# Mutations in a minibinder against a DUF6973 domain-containing protein

The target is a DUF6973 domain-containing protein from Massilia.

Target sequence: MPIQSALALFNQLTEQERAYLRSHPHHVPVIMRAREFAQSEARRLFSISGHNDHSDAFRHCLWSAQLARDIGITKARLYTTAHESSLRNPPKERAMDLHNNSIGLNIGASKQTNEALSRRCMAALKTGQLKTLQVK

Starting binder sequence: MARIRQDDNTLTYEDDDGSLRFDPRTNDLTFTSKQDGEATRYSADPRIVRVPGDERAYVFVFRPPDDEDVDASIDAFLKFLFYLLLR

Modelled complex:
Amino acid sequence: MPIQSALALFNQLTEQERAYLRSHPHHVPVIMRAREFAQSEARRLFSISGHNDHSDAFRHCLWSAQLARDIGITKARLYTTAHESSLRNPPKERAMDLHNNSIGLNIGASKQTNEALSRRCMAALKTGQLKTLQVK
Amino acid sequence: MARIRQDDNTLTYEDDDGSLRFDPRTNDLTFTSKQDGEATRYSADPRIVRVPGDERAYVFVFRPPDDEDVDASIDAFLKFLFYLLLR
């Protein structure tokens, strides 16, 4: 149900994400659409989707790329860093996510289509630019 | 297409069906239909409420916050924005 999904998504936000969105409510549609597209592409391109694997690295890259394109790299870095601020996140996984976000932010500096950004994030994964916990 | 803007202390969401105007200081929420200009007012209450005449539609009705809890009022509006974008 969309209402329950909306509540679940809001409740999963970090406090820093909520603070950002309170100051930038006009970025909510952009952030939400970028999240949905990144998740949809990860599901389409990978047989498994999960925390700290190849699918997760790709998803962080693509999400960050869309945000950098659509709200500018400075604000995109603030929001994606806010996303990783949960104290429940192990430090090694947080460092990995921040790295993959940074690669995506650089990719998104070009104003390319969603499909082009997806291809570039996949290329980044395949050429070893993204960090994963599972090597080889 | 969904558009959101902030004007003074008023937040406005707009799509093809109409517009929503939210004032976080009073928790007033008004929907104005593009079909006939009919305005419907709600108290801001983030509880799930069925829309009359549509048994599968739900909408947050933002509850009045404490007078000094503007963040809670904005959070209620953000939850409503998430709903509108996921429906």

All structures and effects on binding described here are computational predictions, not measurements.

## Round 1

The binder mutation is F to L at position 60, in strand 7. Taken alone, this variant is predicted to bind about as tightly as the starting design, which remains the current lead. F60 rests against target I3, whereas the smaller L60 only grazes it, suggesting that this contact contributes little.

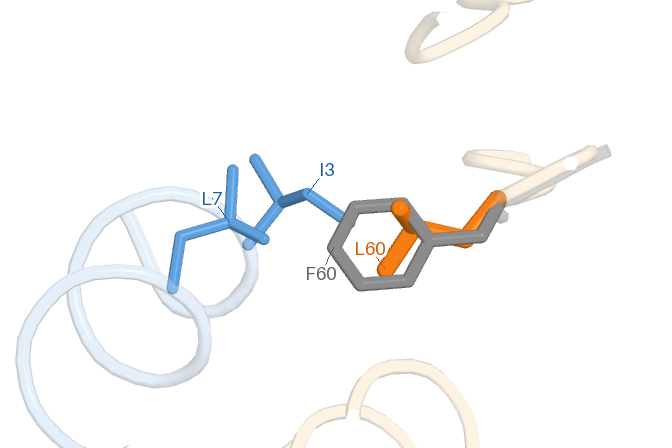
F to L at position 60 near target I3 and L7, with the old side chain in gray, the new one in orange and target residues in blue. Each close-up shows one of several predicted models, with close polar atoms joined by dashes; only those that persist from model to model count as bonds in the text.

## Round 2

Two mutations are made in the binder's helix: L to Y at position 81 and L to F at position 86. The predicted interaction is greatly weakened, and the pair is discarded. L81 brushes target P25, and L86 lies against target S5, A6 and M32. The variant cannot be placed reliably on the target. Either aromatic ring may be too bulky, but their effects cannot be separated.

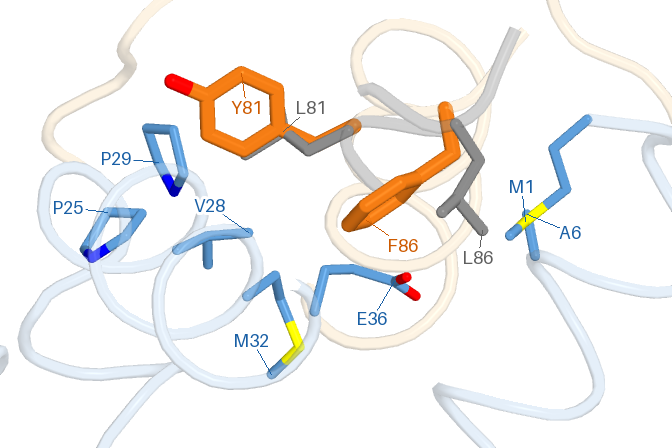
L to F at position 86 and L to Y at position 81, with target A6, P25, V28, P29 and M32.

## Round 3

The helix receives F to I at position 80 and Y to Q at position 83. The pair amounts to a predicted upgrade to binding and becomes the current lead. Neither residue at position 80 holds a steady target contact. Y83 touches target P2 and I3, while Q83 meets target A6 and L7. Binder F82 also loses target A6, and binder L86 loses target S5. The slimmer glutamine may fit this surface better, although this round cannot credit either mutation alone.

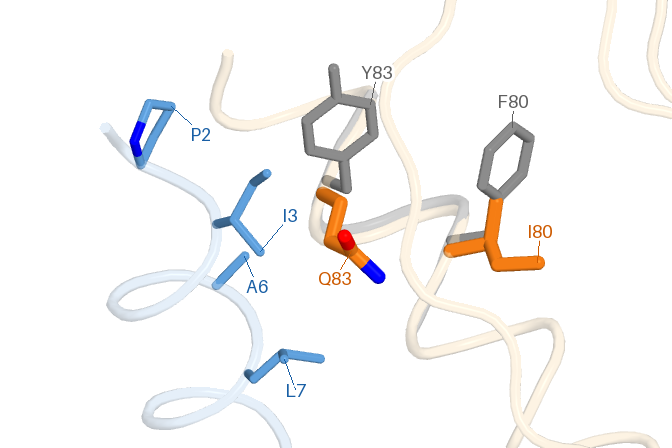
Y to Q at position 83 and F to I at position 80, with target P2, I3, A6 and L7.

## Round 4

Strand 3 receives G to W at position 18. The variant is expected to bind far less strongly than the current lead and is dropped. Neither residue makes a stable target contact, so the cause may lie within the binder, where glycine can permit backbone shapes that tryptophan disfavors.

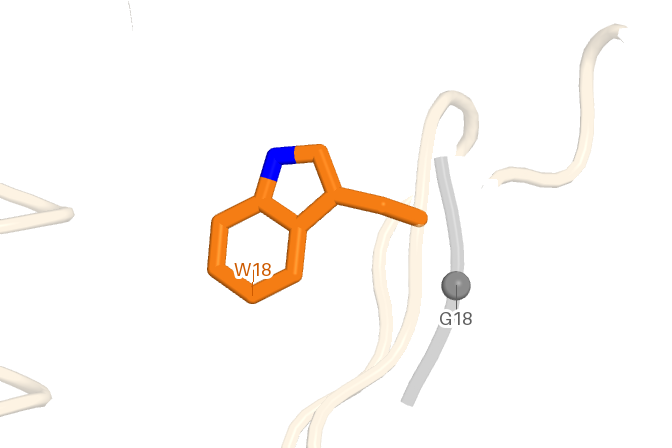
G to W at position 18, with no target residue close enough to draw.

## Round 5

The helix mutation is K to D at position 79. On its own, it is predicted to loosen binding severely, and K79 stays. Lysine lies against target L7 and F10, probably through its long hydrocarbon stem. Aspartate is shorter and would bring a negative charge close to these nonpolar residues, which may be why no dependable binding mode emerges.

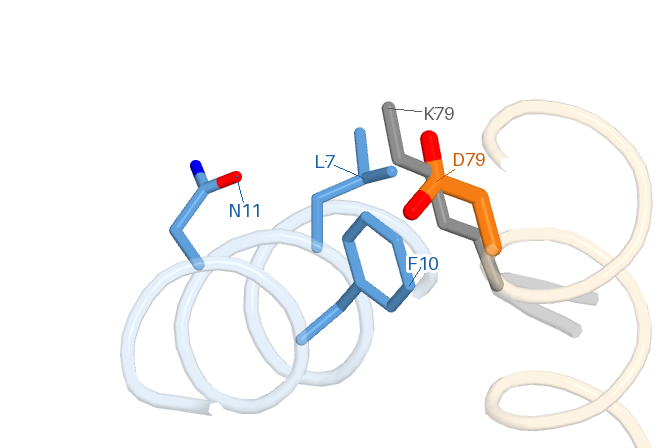
K to D at position 79, with target L7, F10 and N11.

## Round 6

The helix receives I to L at position 74 and F to I at position 82. The modelled interaction is much weaker, so neither is kept. I74 touches target R22, while F82 sits in a hydrophobic patch of target L9, F10, L13, L21, V28 and M32. The variant's placement is uncertain. Isoleucine probably cannot fill the space occupied by the ring, though position 74 may share responsibility.

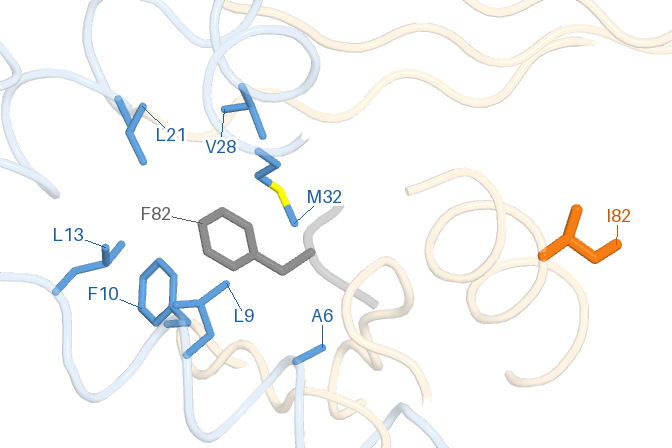
F to I at position 82, laid onto the earlier pose, with target L9, F10, L13, L21, V28 and M32.

## Round 7

The mutation is L to K at helix position 78. It is a major downgrade to predicted binding and is not retained. L78 nestles against target F10, L21 and R22, whereas the lysine variant finds no convincing arrangement. A positive charge is probably poorly suited to a largely nonpolar site bordered by arginine.

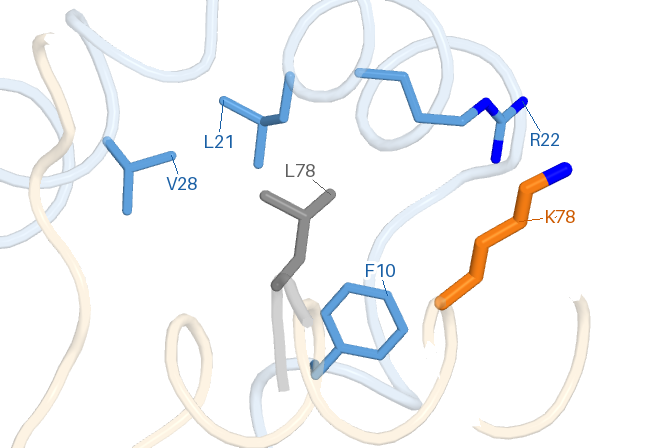
L to K at position 78, laid onto the earlier pose, with target F10, L21, R22 and V28.

## Round 8

Strand 1 receives Q to N at position 6. The variant is expected to bind much less strongly, and the current lead stands. Q6 only skims target P25, yet shortening it by one methylene leaves the complex poorly defined. So light a contact does not explain the loss.

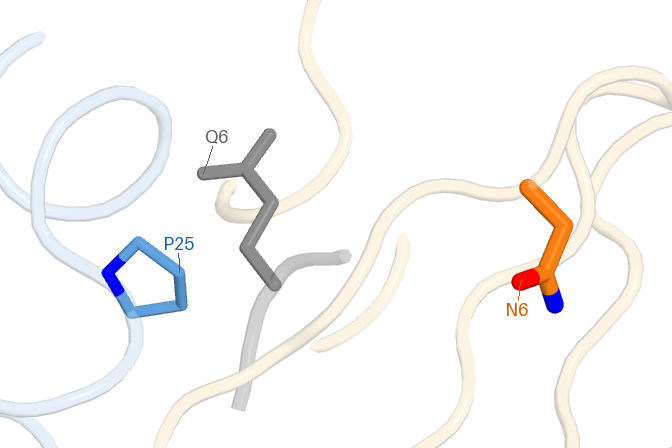
Q to N at position 6, laid onto the earlier pose, with target P25.

## Round 9

Q to M at position 6 is combined with L to W at helix position 85. Taken together, they are predicted to give far looser binding and are set aside. Q6 brushes target P25, and L85 rests on target P29 and M32; the variant has no reliable placement. Tryptophan may crowd the target surface, but round 8 suggests that position 6 is also sensitive.

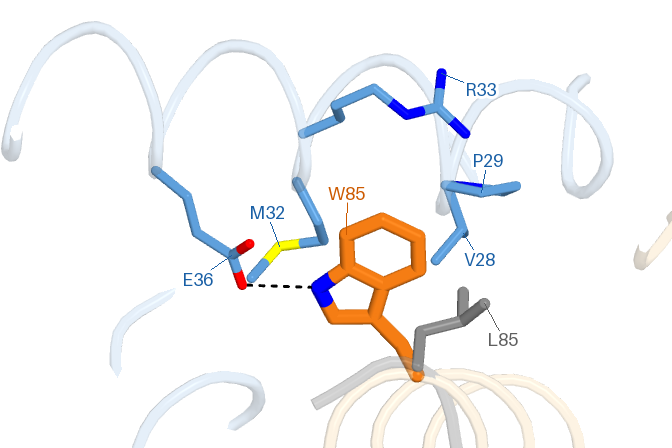
L to W at position 85, with target V28, P29, M32, R33 and E36.

## Round 10

The mutation is R to D at position 50, in strand 6. The computed interaction is sharply weakened, and R50 is retained. Arginine has no persistent target contact, yet the variant's docking becomes uncertain. Reversing the charge might disturb the binder's sheet or its longer-range electrostatics.

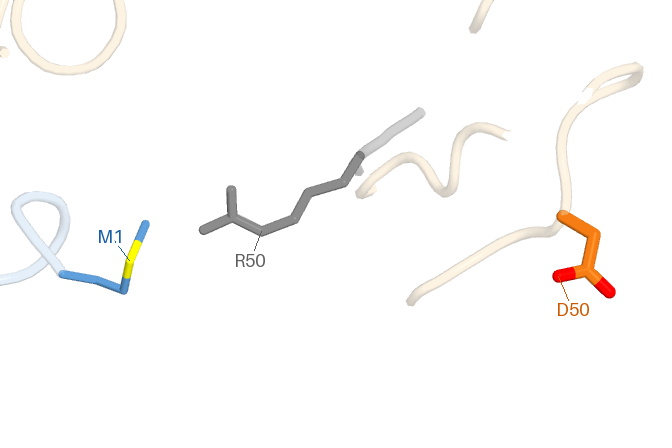
R to D at position 50, laid onto the earlier pose, with target M1.

## Round 11

The helix receives D to Y at position 71. This is a steep downgrade to predicted binding and is discarded. D71 lies against target R22 and forms a salt bridge with it. Neutral tyrosine cannot supply that charge pairing, which may explain why no well-defined complex is obtained.

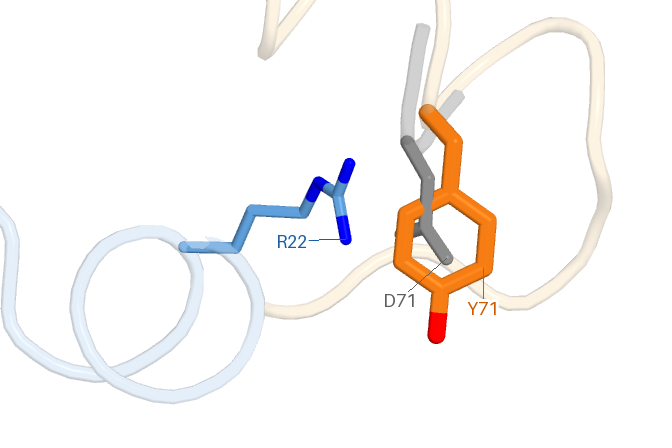
D to Y at position 71, with target R22.

## Round 12

I to L at position 4, in strand 1, accompanies L to W at position 78. The variant is expected to bind far less strongly, and both are dropped. I4 touches target P25, H26 and P29, while L78 meets target F10, L21 and R22. The variant cannot be positioned with confidence. Tryptophan may overfill its site, or leucine may suit the strand less well than β-branched isoleucine.

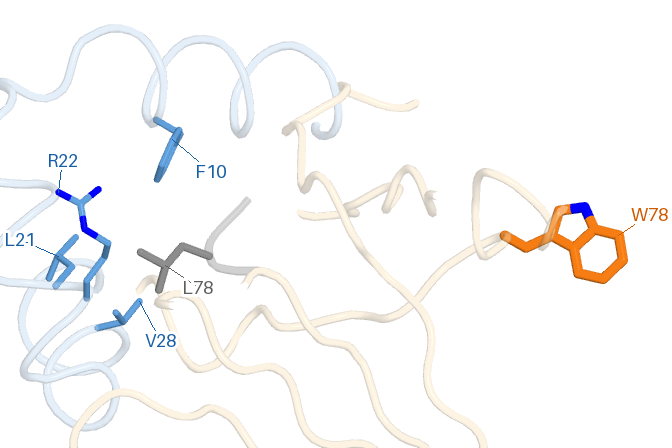
L to W at position 78, laid onto the earlier pose, with target F10, L21, R22 and V28.

## Round 13

The mutation is D to Q at position 71. By itself, it is predicted to make binding much less tight, so D71 stays. The variant again lacks a trustworthy placement. Glutamine can form hydrogen bonds but, like tyrosine, cannot form a salt bridge with target R22. Both results point to a need for negative charge here.

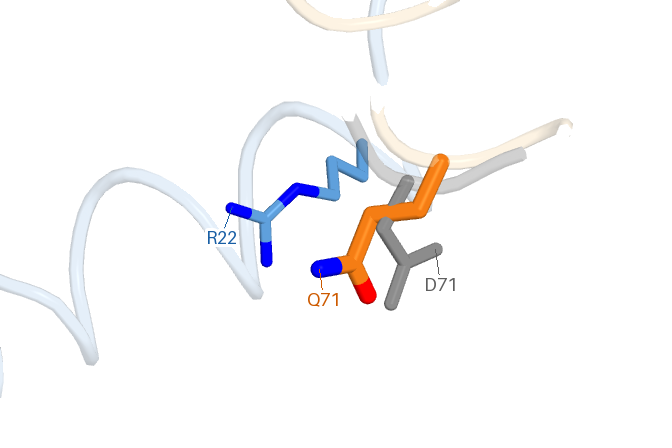
D to Q at position 71, with target R22.

## Round 14

I to A at position 48, in strand 6, is paired with L to I at position 78. The modelled interaction is greatly weakened, and the current lead is unchanged. Neither residue at position 48 steadily touches the target in these designs, and I78 keeps leucine's contacts with target F10, L21 and R22. Binder L81 gains target V28 and binder Q83 gains target I3, but binder F82 loses target L21. Isoleucine may shift the helix, or alanine may leave a cavity in the binder.

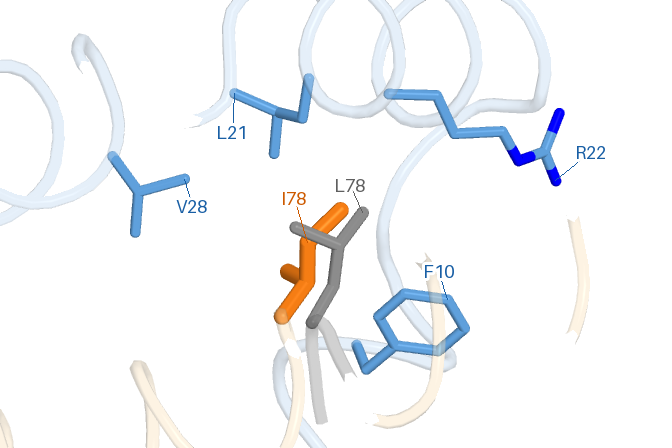
L to I at position 78, with target F10, L21, R22 and V28.

## Round 15

A binder loop receives P to L at position 52. The mutation is a predicted upgrade to binding, and this variant becomes the current lead. Neither residue has a lasting target contact. Removing proline's backbone constraint may let the loop settle more favorably.

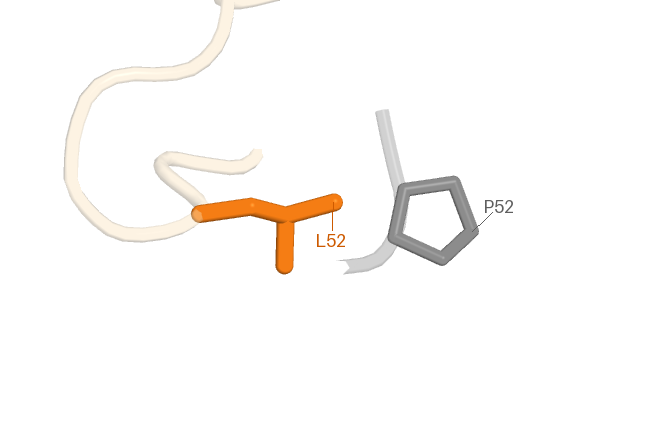
P to L at position 52, with the old binder laid onto the new pose and no target residue close enough to draw.

## Round 16

The mutation is S to N at position 33, in strand 4. The variant is expected to bind more strongly and takes over as the current lead. Neither small polar side chain consistently reaches the target, so the contacts leave this gain unexplained.

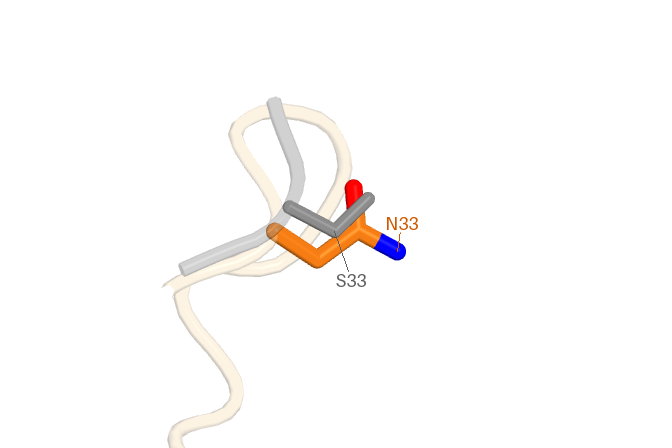
S to N at position 33, with no target residue close enough to draw.

## Round 17

Strand 7 receives F to M at position 60. Taken alone, it is predicted to bind far less tightly and is not adopted. F60 now only grazes target I3, yet the methionine variant has no settled placement. Leucine is tolerated in the starting design, so methionine's flexibility or the intervening mutations may matter more than the missing ring.

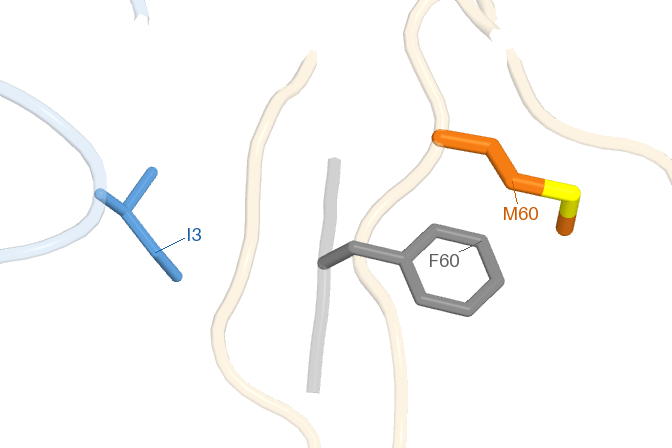
F to M at position 60, laid onto the earlier pose, with target I3.

## Round 18

The mutation is Q to Y at position 83, restoring the starting residue. The predicted interaction is greatly weakened, and Q83 is kept. Glutamine lies against target A6 and L7, whereas tyrosine contacts target I3 instead. This isolates one mutation from round 3 and shows that the predictions favor glutamine in the current lead, perhaps because it sits better along the target helix.

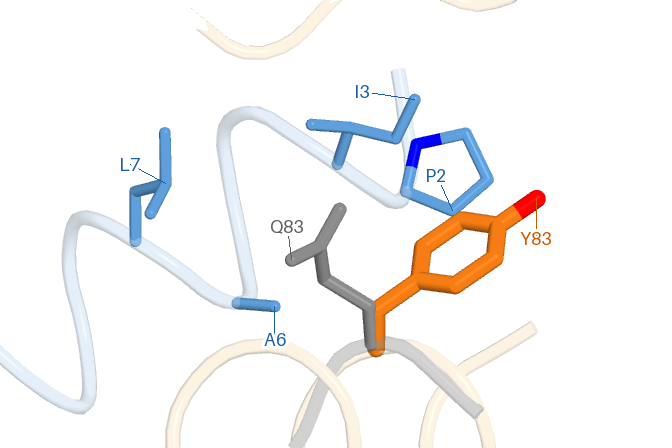
Q to Y at position 83, with target P2, I3, A6 and L7.

## Round 19

Strand 5 receives T to E at position 40. This is a large downgrade to predicted binding and is discarded. Neither residue maintains a target contact. Threonine favors β-strands more than glutamate does, so the loss may reflect a less stable binder sheet.

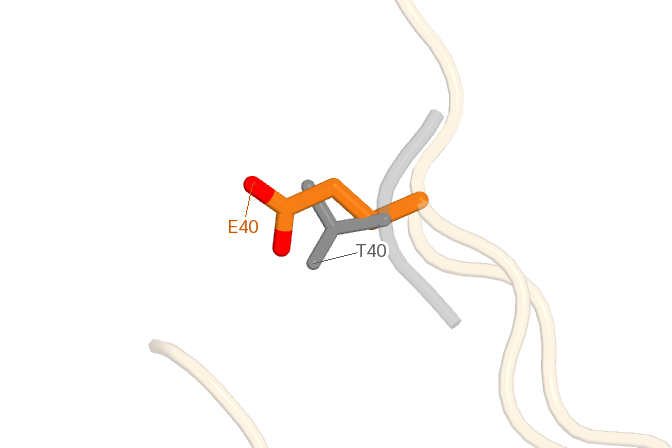
T to E at position 40, with no target residue close enough to draw.

## The final design and what the target favors

The best design is the round 16 variant, carrying S to N at position 33, P to L at position 52, F to I at position 80 and Y to Q at position 83. It is predicted to bind far better than the starting design, with a confidently modelled interface.

Final binder sequence: MARIRQDDNTLTYEDDDGSLRFDPRTNDLTFTNKQDGEATRYSADPRIVRVLGDERAYVFVFRPPDDEDVDASIDAFLKILFQLLLR

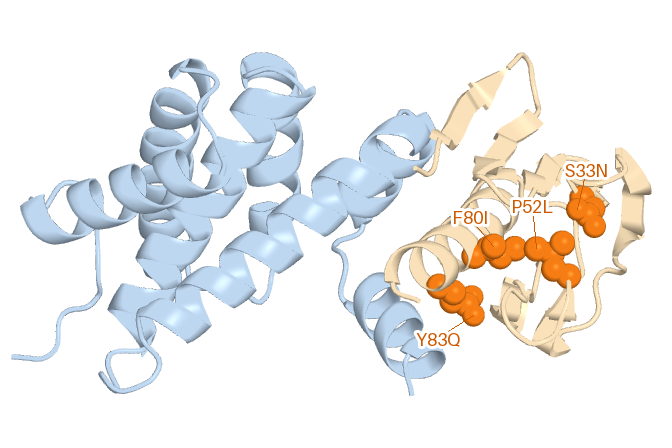
The final complex, with the target in pale blue, the binder in pale orange and side chains that differ from the start as orange spheres.

The predictions favor a binder helix that presents nonpolar side chains to the target's helical surface. Binder F82 occupies the patch around target F10, L21, V28 and M32, flanked by leucines at binder positions 78, 85 and 86. Binder I4, Q6 and L11 extend the interface from the sheet onto target P25, with I4 also reaching target H26 and P29.

Around this core, the predictions favor acidic binder residues facing target R22: D71 and D75 both form salt bridges with it, although only D71 is tested. They also favor the long side chain of binder K79 against target L7 and F10, and binder Q83 against target A6 and L7.

The changes to avoid are neutralizing position 71, introducing lysine at 78 or aspartate at 79, shortening Q6 and restoring tyrosine at 83. Aromatic replacements for the helix leucines and a smaller residue at 82 also appear unfavorable, though these are tested only in pairs. Positions without steady target contacts need care too: the predictions favor retaining binder G18, T40 and R50, together with N33 and L52.